# A nanobody interface with the tyrosine recombinase XerD

## The starting design

The starting design was a nanobody (VHH) modelled against the tyrosine recombinase XerD from Phocaeicola plebeius, possibly a single domain of that protein.

Target sequence: MKYVSFKLWTTEKYLYKDGYAIWLVVRKEGKRKAFSVGLYAYPHQWDENTELFVTDKRVSGLHPDRKHLNEWLTQKKAEIIRIMSKFEDEKIDWTINQFEDVFFNYSKKGES

Starting nanobody: EVQLVESGGGLVQAGGSLRLSCVASGISIRFLDMAWYRQPPGNERDWVATIGNGYLDYADSVKGRFTVSRDNAKNTLYLQMNSLEPEDTATYYCWDEDHEIWGQGTLVTVSS

Predicted structure:
Amino acid sequence: MKYVSFKLWTTEKYLYKDGYAIWLVVRKEGKRKAFSVGLYAYPHQWDENTELFVTDKRVSGLHPDRKHLNEWLTQKKAEIIRIMSKFEDEKIDWTINQFEDVFFNYSKKGES
Amino acid sequence: EVQLVESGGGLVQAGGSLRLSCVASGISIRFLDMAWYRQPPGNERDWVATIGNGYLDYADSVKGRFTVSRDNAKNTLYLQMNSLEPEDTATYYCWDEDHEIWGQGTLVTVSS
């Protein structure tokens, strides 16, 4: 996903109950916007390279819901890829706000 | 403590080249969204380029002339500037978008 990342923000002033917040970050043409996705992790529970929860059982303290959350994340990543492919196919010079509108409508339809 | 320190600025003739460095300490830059900004004398900071995991983007005014790269082993972000013009004269800043940390800046002066 070129324009979009799920990032763990460890620079927040304080720790939430279940770790640091995970953010959906969108950037294009020097502009950037971050959205809460309601997910939390400690740094050892999150893989920055795959942008998924760690599932390696050699790691202590894995997130208890990691399989379900990774399925959710995988679905959201697929939705983002489809949105970006549509923008490219239709030659749309999209904005971050346009992506936000499409993605959050698409995500709500897929939450059930 | 996280710090970004730019270097490599100076006086250069129009048409010349210059490479800026931004050395990070206290964090790894490997997966960070990082950017270069520049502030021309008496003006606001303008976005120049952004690099992220699988992401590269440039301001139109520098496309084809400037290249951002990073060396993870040296924990250093680079800005290669070619075909410099007097309009490129500015203080150049390294920016960590994920942690919102600025460097001190390095001055580039392009003489005609």

Residues are numbered sequentially along each chain, not by an antibody scheme. All structures were predictions, and each change's effect was inferred from computation rather than measured.

The nanobody's Asp33 (CDR1), Glu97 and Asp98 (CDR3) formed salt bridges with a basic patch on the target's strands, comprising Lys7, Arg27 and Arg32. Its Phe31 lay against target Glu48 and Asn49, and Tyr55 (CDR2) against target Lys2, Tyr3 and Arg27. Binder Trp47 and Asp57 met the target's Glu29–Gly30 loop, while His99 touched target Thr11.

Each round modified the best nanobody so far, called the parent, and was compared with it.

## CDR2 and the basic patch

Round 1 put arginine in place of both Asn53, which grazed target Arg27 and Asn49, and Asp57, which hydrogen-bonded to the target's Glu29 backbone. The modelled complex seemed far more loosely bound. No reliable pose emerged, perhaps because added positive charge suited this basic surface poorly.

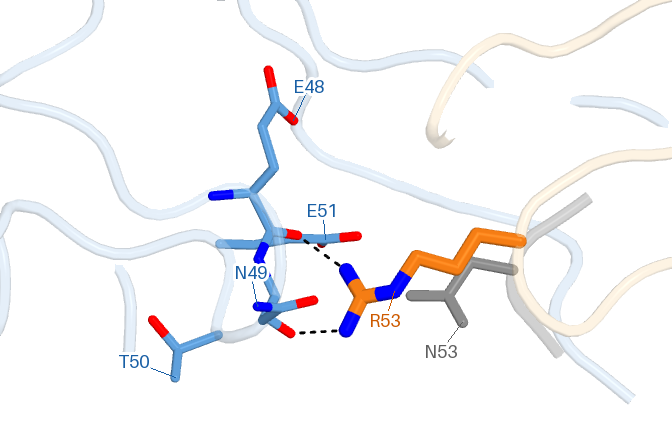
Arginine in place of Asn53 near target Glu48, Asn49 and Glu51, with the old side chain gray, the new one orange and target residues blue. These views use one predicted model apiece and draw its polar contacts as dashes; some don't hold up in repeat predictions, and the text doesn't count them.

Round 2 placed glutamate at Asp33, the partner of target Lys7, Arg27 and Arg32, and serine at Tyr55, which rested on the target's N terminus and Arg27. Per the model, the pair probably lowered affinity sharply. The binder could not be placed confidently; a lengthened acid or the lost ring could each have been responsible.

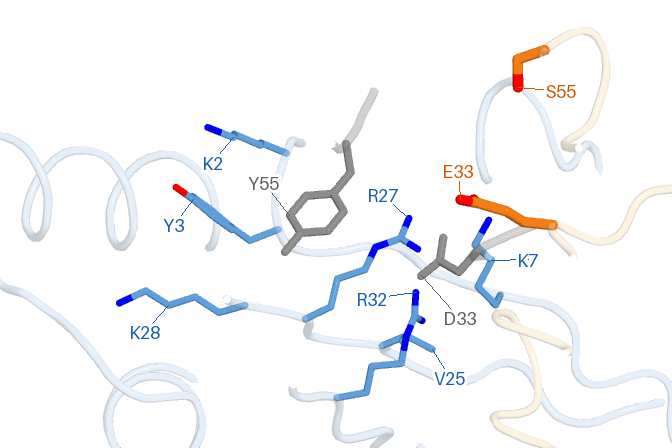
Glutamate in place of Asp33 and serine in place of Tyr55, with target Lys2, Tyr3, Lys7, Arg27 and Arg32.

Round 3 tested glutamine in place of the lightly engaged Asn53. Predicted binding went up, and this variant became the parent. In a shifted pose, Gln53 hydrogen-bonded to target Ser5, Leu8 and Trp46 and packed against Lys7, Leu8 and Glu48. Binder Arg30 gained a salt bridge to target Glu48, while binder Trp47 left the Glu29–Gly30 loop. The longer amide probably reached partners that asparagine could not.

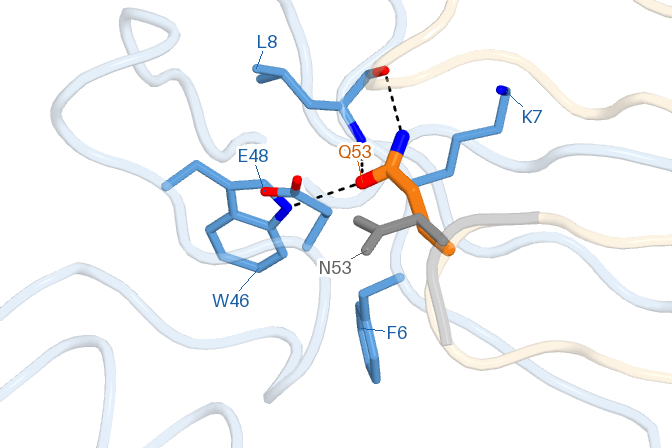
Glutamine in place of Asn53 near target Lys7, Leu8, Trp46 and Glu48, with the old binder laid onto the new pose.

## CDR3 and the target's Glu29–Gly30 loop

Round 4 introduced glutamate in place of Asp98, which paired with target Lys7 and Arg32 and touched Thr11. The binder's predicted hold was much weaker, with no dependable pose. Because charge was conserved, the site apparently needed aspartate's shorter reach.

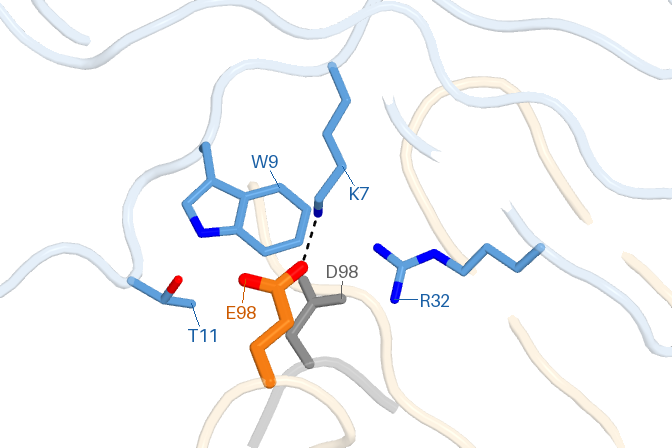
Glutamate in place of Asp98, with target Lys7, Trp9, Thr11 and Arg32.

Round 5 put isoleucine in place of Leu56 and glutamate in place of Asp57, neither of which had steady target contact in this parent. The variant was predicted to be an inferior binder and was dropped. Ile56 brushed target Lys2, and Glu57 packed against Lys28 and Glu29, bonding to the latter's backbone but approaching its negative charge. The pose shifted, restoring binder Trp47's contacts but separating Arg30 from target Trp46 and Glu48, possibly a net loss.

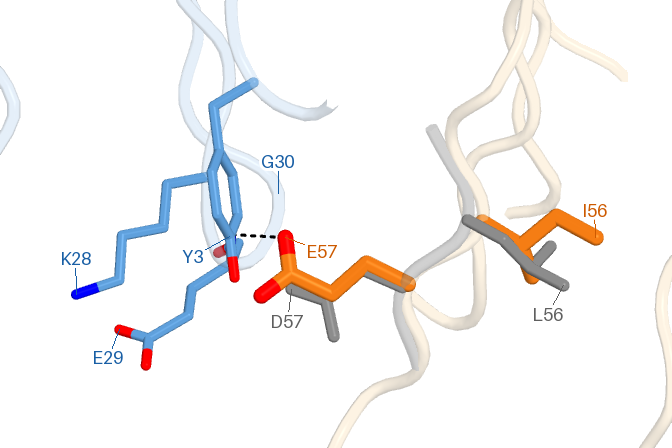
Isoleucine in place of Leu56 and glutamate in place of Asp57 near target Lys28 and Glu29, with the old binder laid onto the new pose.

Round 6 combined glutamate in place of Arg30, which held target Pro43, Trp46 and Glu48, with tyrosine in place of Glu97, which formed salt bridges with target Arg27 and Arg32. The predicted interface was plausibly more stable, and both replacements were carried forward. The pose moved again, leaving Glu30 without a steady partner. Tyr97 packed against target Arg32 and hydrogen-bonded to it through its own backbone. Both Tyr97 and framework Tyr37 bonded to the target's Gly30 backbone, and binder Trp47 returned to Glu29. Anchoring this loop may have outweighed the lost salt bridges, although neither replacement was tested alone.

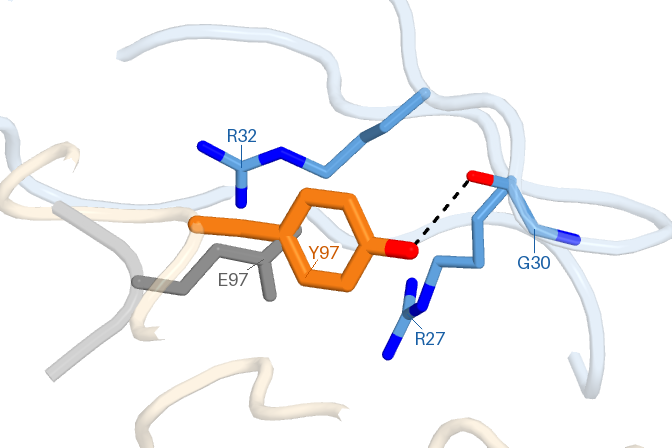
Tyrosine in place of Glu97, with target Arg27, Gly30 and Arg32.

## Around target Lys7 and Arg32

Round 7 placed threonine at Leu56, which skimmed target Lys2, and tyrosine at Asp98, which engaged target Lys7, Trp9, Thr11 and Arg32. The computed complex seemed much more loosely bound and had no trustworthy pose. Losing Asp98's salt bridges was the likelier cause, given its sensitivity in round 4.

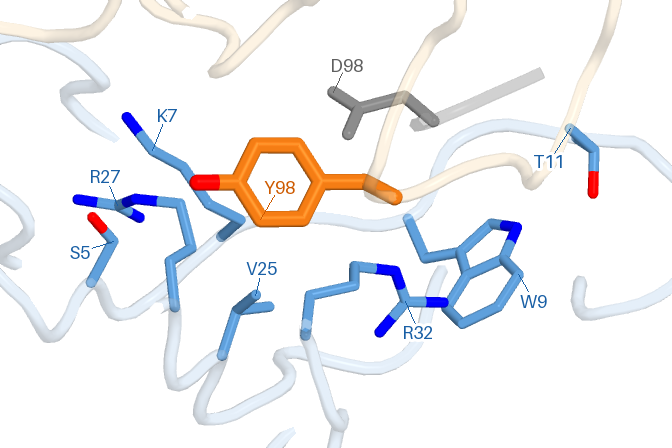
Tyrosine in place of Asp98, with target Lys7, Trp9, Thr11 and Arg32.

Round 8 used threonine in place of Asp33, still paired with the basic patch, and asparagine in place of Gly54, which lay just against target Lys2. The model suggested a steep fall in affinity and left the pose unresolved. Threonine could not supply the salt bridges, and a side chain at position 54 may have added strain.

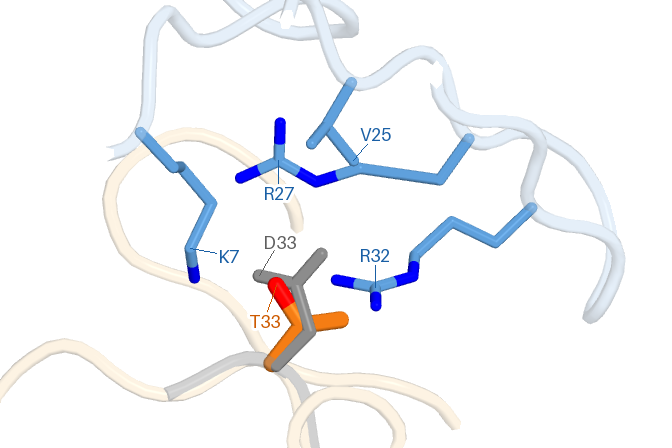
Threonine in place of Asp33 near target Lys7, Arg27 and Arg32, with the variant laid onto the earlier design's pose.

Round 9 put leucine in place of Phe31, which packed against target Glu48 and Asn49 and bonded through its backbone to Lys7. It also put glutamate in place of Tyr97, the partner of target Gly30 and Arg32. Predicted binding went far down, and no convincing pose remained. The loss of either aromatic surface may have contributed.

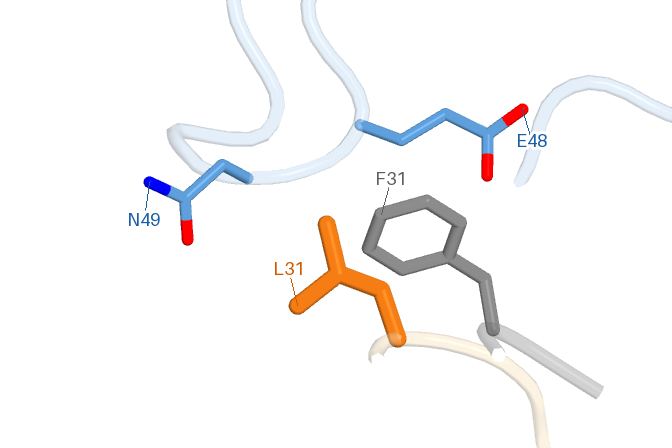
Leucine in place of Phe31, with target Glu48 and Asn49.

## CDR2 and the target's N terminus

Round 10 placed asparagine at Gln53, which now only grazed target Arg27, Glu48 and Asn49, and glutamate at Asp57, which bonded to the target's Glu29 backbone. The binder's modelled hold was stronger, and this variant became the parent. Asn53 bonded to the target's Glu48 backbone. Glu57 kept aspartate's bond and added packing against target Met1, Lys28 and Glu29, despite the nearby like charge. Binder Gly54 gained a backbone-to-backbone bond with target Lys2, and Tyr55 reached Met1. The contrast with rounds 3 and 5 suggested that preferences here depended on the pose and neighbouring residues.

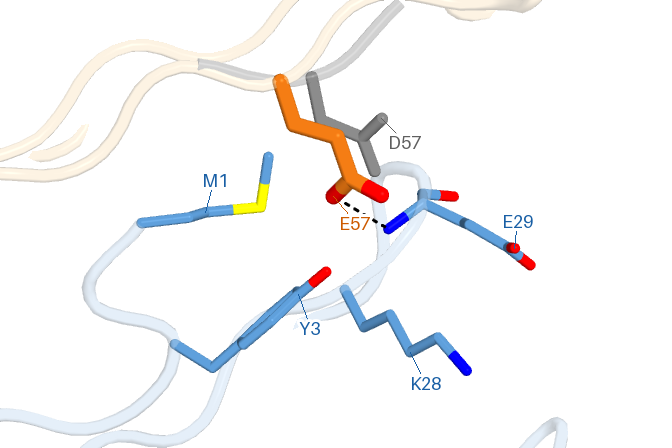
Glutamate in place of Asp57, with target Met1, Tyr3, Lys28 and Glu29.

Round 11 tried aspartate in place of Glu57, which touched target Met1, Lys28 and Glu29, and glutamate in place of Tyr97, which held target Gly30 and Arg32. The result was predicted to be a far inferior binder. Asp57 kept only its hydrogen bond. Glu97 gained a salt bridge to target Arg32, but neither it nor Tyr37 bonded to Gly30. Extra charge pairing apparently did not compensate for a looser grip on the loop.

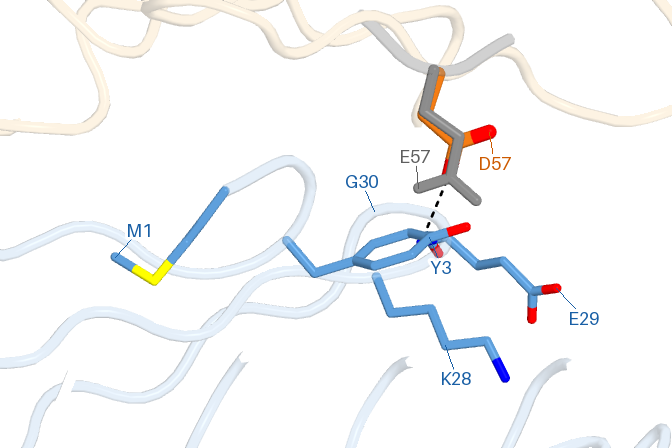
Aspartate in place of Glu57, with target Met1, Lys28, Glu29 and Gly30.

Round 12 tested tryptophan in place of Tyr55, which packed against target Met1, Lys2, Tyr3 and Arg27. The modelled interface was plausibly much less stable. Trp55 retained only Lys2 and Arg27, and binder Gly54 lost its backbone bond. The larger ring probably fitted poorly against the target's N terminus.

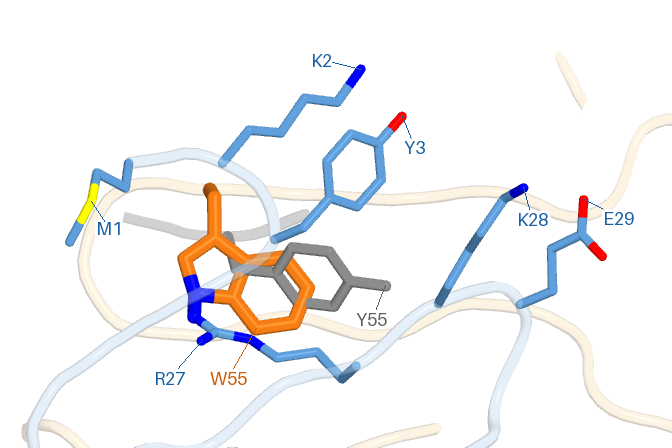
Tryptophan in place of Tyr55, with target Met1, Lys2, Tyr3 and Arg27.

Round 13 put tryptophan in place of Gly54, whose backbone bonded to target Lys2, and valine in place of Tyr55, the ring against the N terminus. The predicted complex seemed far looser, and its pose was uncertain. Bulk at position 54 may have crowded the backbone contact, while valine offered little of tyrosine's packing surface.

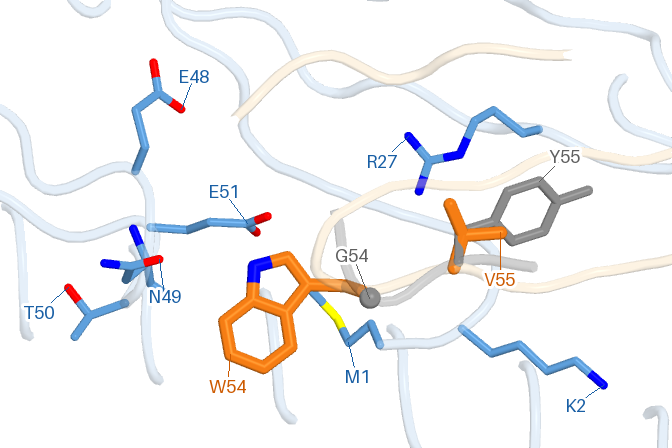
Tryptophan in place of Gly54 and valine in place of Tyr55, with target Met1, Lys2 and Arg27.

## Target Arg27 and its surroundings

Round 14 placed aspartate at Leu32, which brushed target Lys7, and tryptophan at Asp33, which paired with target Arg27 and Arg32. According to the model, affinity probably dropped greatly, and no credible pose was found. An acid one position along apparently could not stand in for Asp33, although tryptophan's bulk or the loss of leucine could also have mattered.

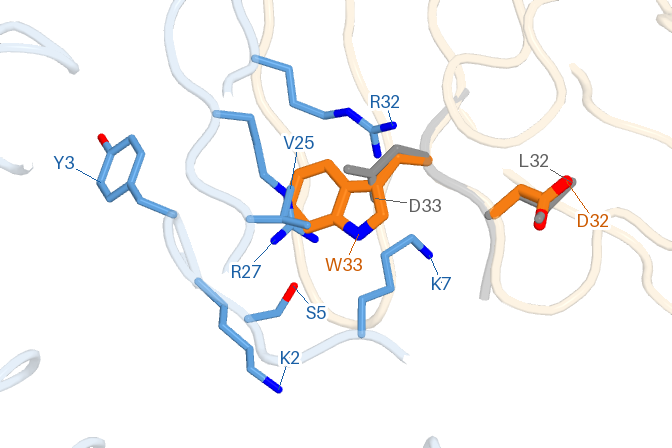
Aspartate in place of Leu32 and tryptophan in place of Asp33 near target Lys7, Arg27 and Arg32, with the variant laid onto the earlier design's pose.

Round 15 introduced proline in place of Gly52, which lay lightly against target Arg27. Computed binding went down sharply. Pro52 packed against Arg27, but binder Tyr55 lost that contact, and Asn53 and Gly54 lost their bonds to the target backbone. CDR2 probably needed glycine's small size or backbone freedom.

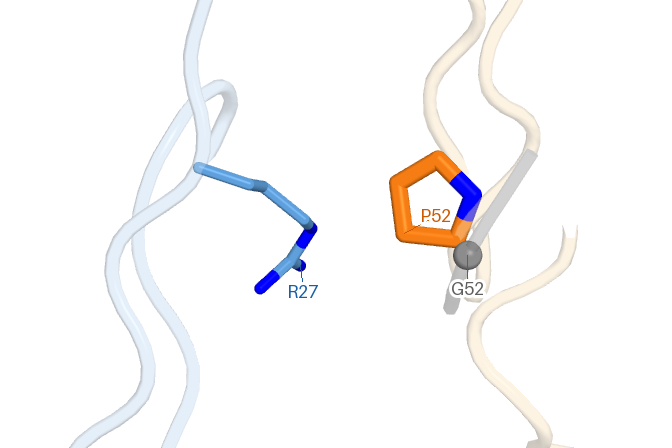
Proline in place of Gly52, with target Arg27.

Round 16 paired isoleucine in place of Leu56, which skimmed target Met1, with glutamate in place of Tyr97, the contact for target Gly30 and Arg32. The binder's hold was expected to be much weaker. Ile56 grazed target Lys2, and Glu97 again traded the Gly30 bond for a salt bridge to Arg32. Binder Gly54 lost its bond to Lys2, and Tyr55 left Met1, so disturbance at either site could explain the decline.

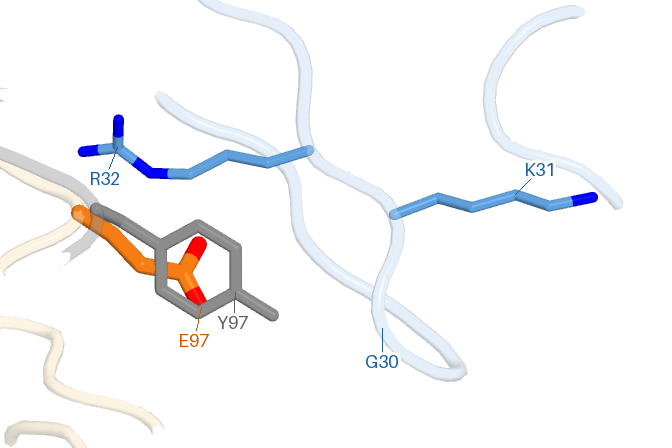
Glutamate in place of Tyr97, with target Gly30, Lys31 and Arg32.

Round 17 put alanine in place of Gly52, beside target Arg27, and aspartate in place of Glu57, against target Met1, Lys28 and Glu29. The variant was modelled as a much poorer binder. Ala52 packed against Arg27, Asp57 kept only its hydrogen bond, and binder Tyr37, Asn53 and Gly54 lost their bonds to the target backbone. The resemblance to round 15 hinted that even a methyl group disturbed CDR2, though the shorter acid may have shared responsibility.

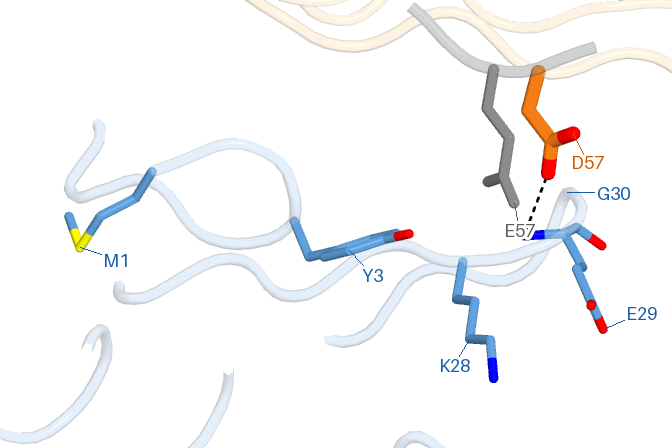
Aspartate in place of Glu57, with target Met1, Tyr3, Lys28 and Glu29.

Round 18 placed phenylalanine at Tyr55, which covered the target's N terminus and Arg27, and isoleucine at Asp98, which engaged target Lys7, Thr11 and Arg32. The predicted interface was plausibly far less stable. In a shifted pose, Phe55 kept its packing except at Met1, while Ile98 lay against target Lys7 and Val25. Binder Asp33 also lost its salt bridge to target Arg32. Leaving that arginine without its acidic partners was probably costly, though the missing hydroxyl was not tested separately.

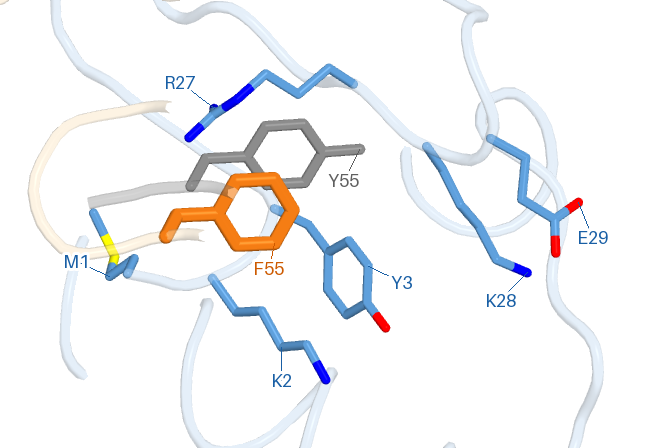
Phenylalanine in place of Tyr55, with target Met1, Lys2, Tyr3 and Arg27.

## The resulting design

The best design came from round 10. It carried glutamate in place of both Arg30 and Asp57, and tyrosine in place of Glu97. Its interface was modelled confidently, and it was predicted to bind far better than the start.

Final nanobody: EVQLVESGGGLVQAGGSLRLSCVASGISIEFLDMAWYRQPPGNERDWVATIGNGYLEYADSVKGRFTVSRDNAKNTLYLQMNSLEPEDTATYYCWDYDHEIWGQGTLVTVSS

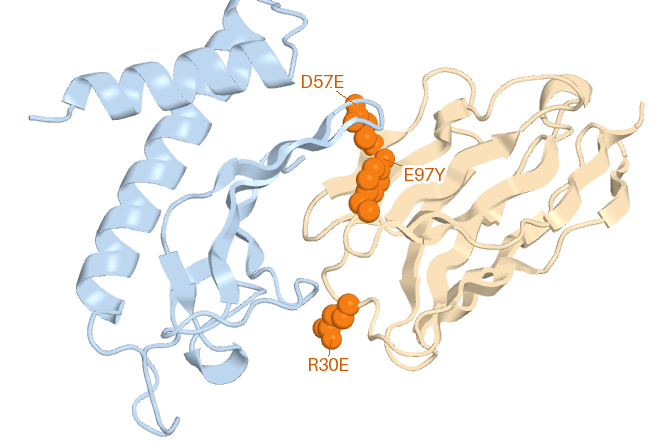
The whole final complex, with the target pale blue, the binder pale orange and side chains that differ from the start as orange spheres.

## What the target wants from a binder

The predictions favored short acids at binder positions 33 and 98, facing target Lys7, Arg27 and Arg32. Every variant that altered either aspartate fared far worse, even with glutamate, although only position 98 was changed alone.

Around that charged centre, they favored aromatic packing and hydrogen bonds to the target's backbone. Binder Phe31 lay against target Glu48 and Asn49, Tyr55 covered the N terminus, and Tyr97 joined framework Tyr37 and Trp47 at the Glu29–Gly30 loop. In CDR2, the preferred arrangement had glycines at 52 and 54, with Asn53 bonding to target Glu48 and Glu57 reaching Met1, Lys28 and Glu29. The choices at 53 and 57 depended on context, and support for Phe31, Gly54, Glu57 and Tyr97 came only from paired replacements.

The predictions disfavored paired arginines in CDR2, side chains at its glycines, and tryptophan or small residues at position 55. They also disfavored variants that returned position 97 to glutamate, even when it gained a salt bridge.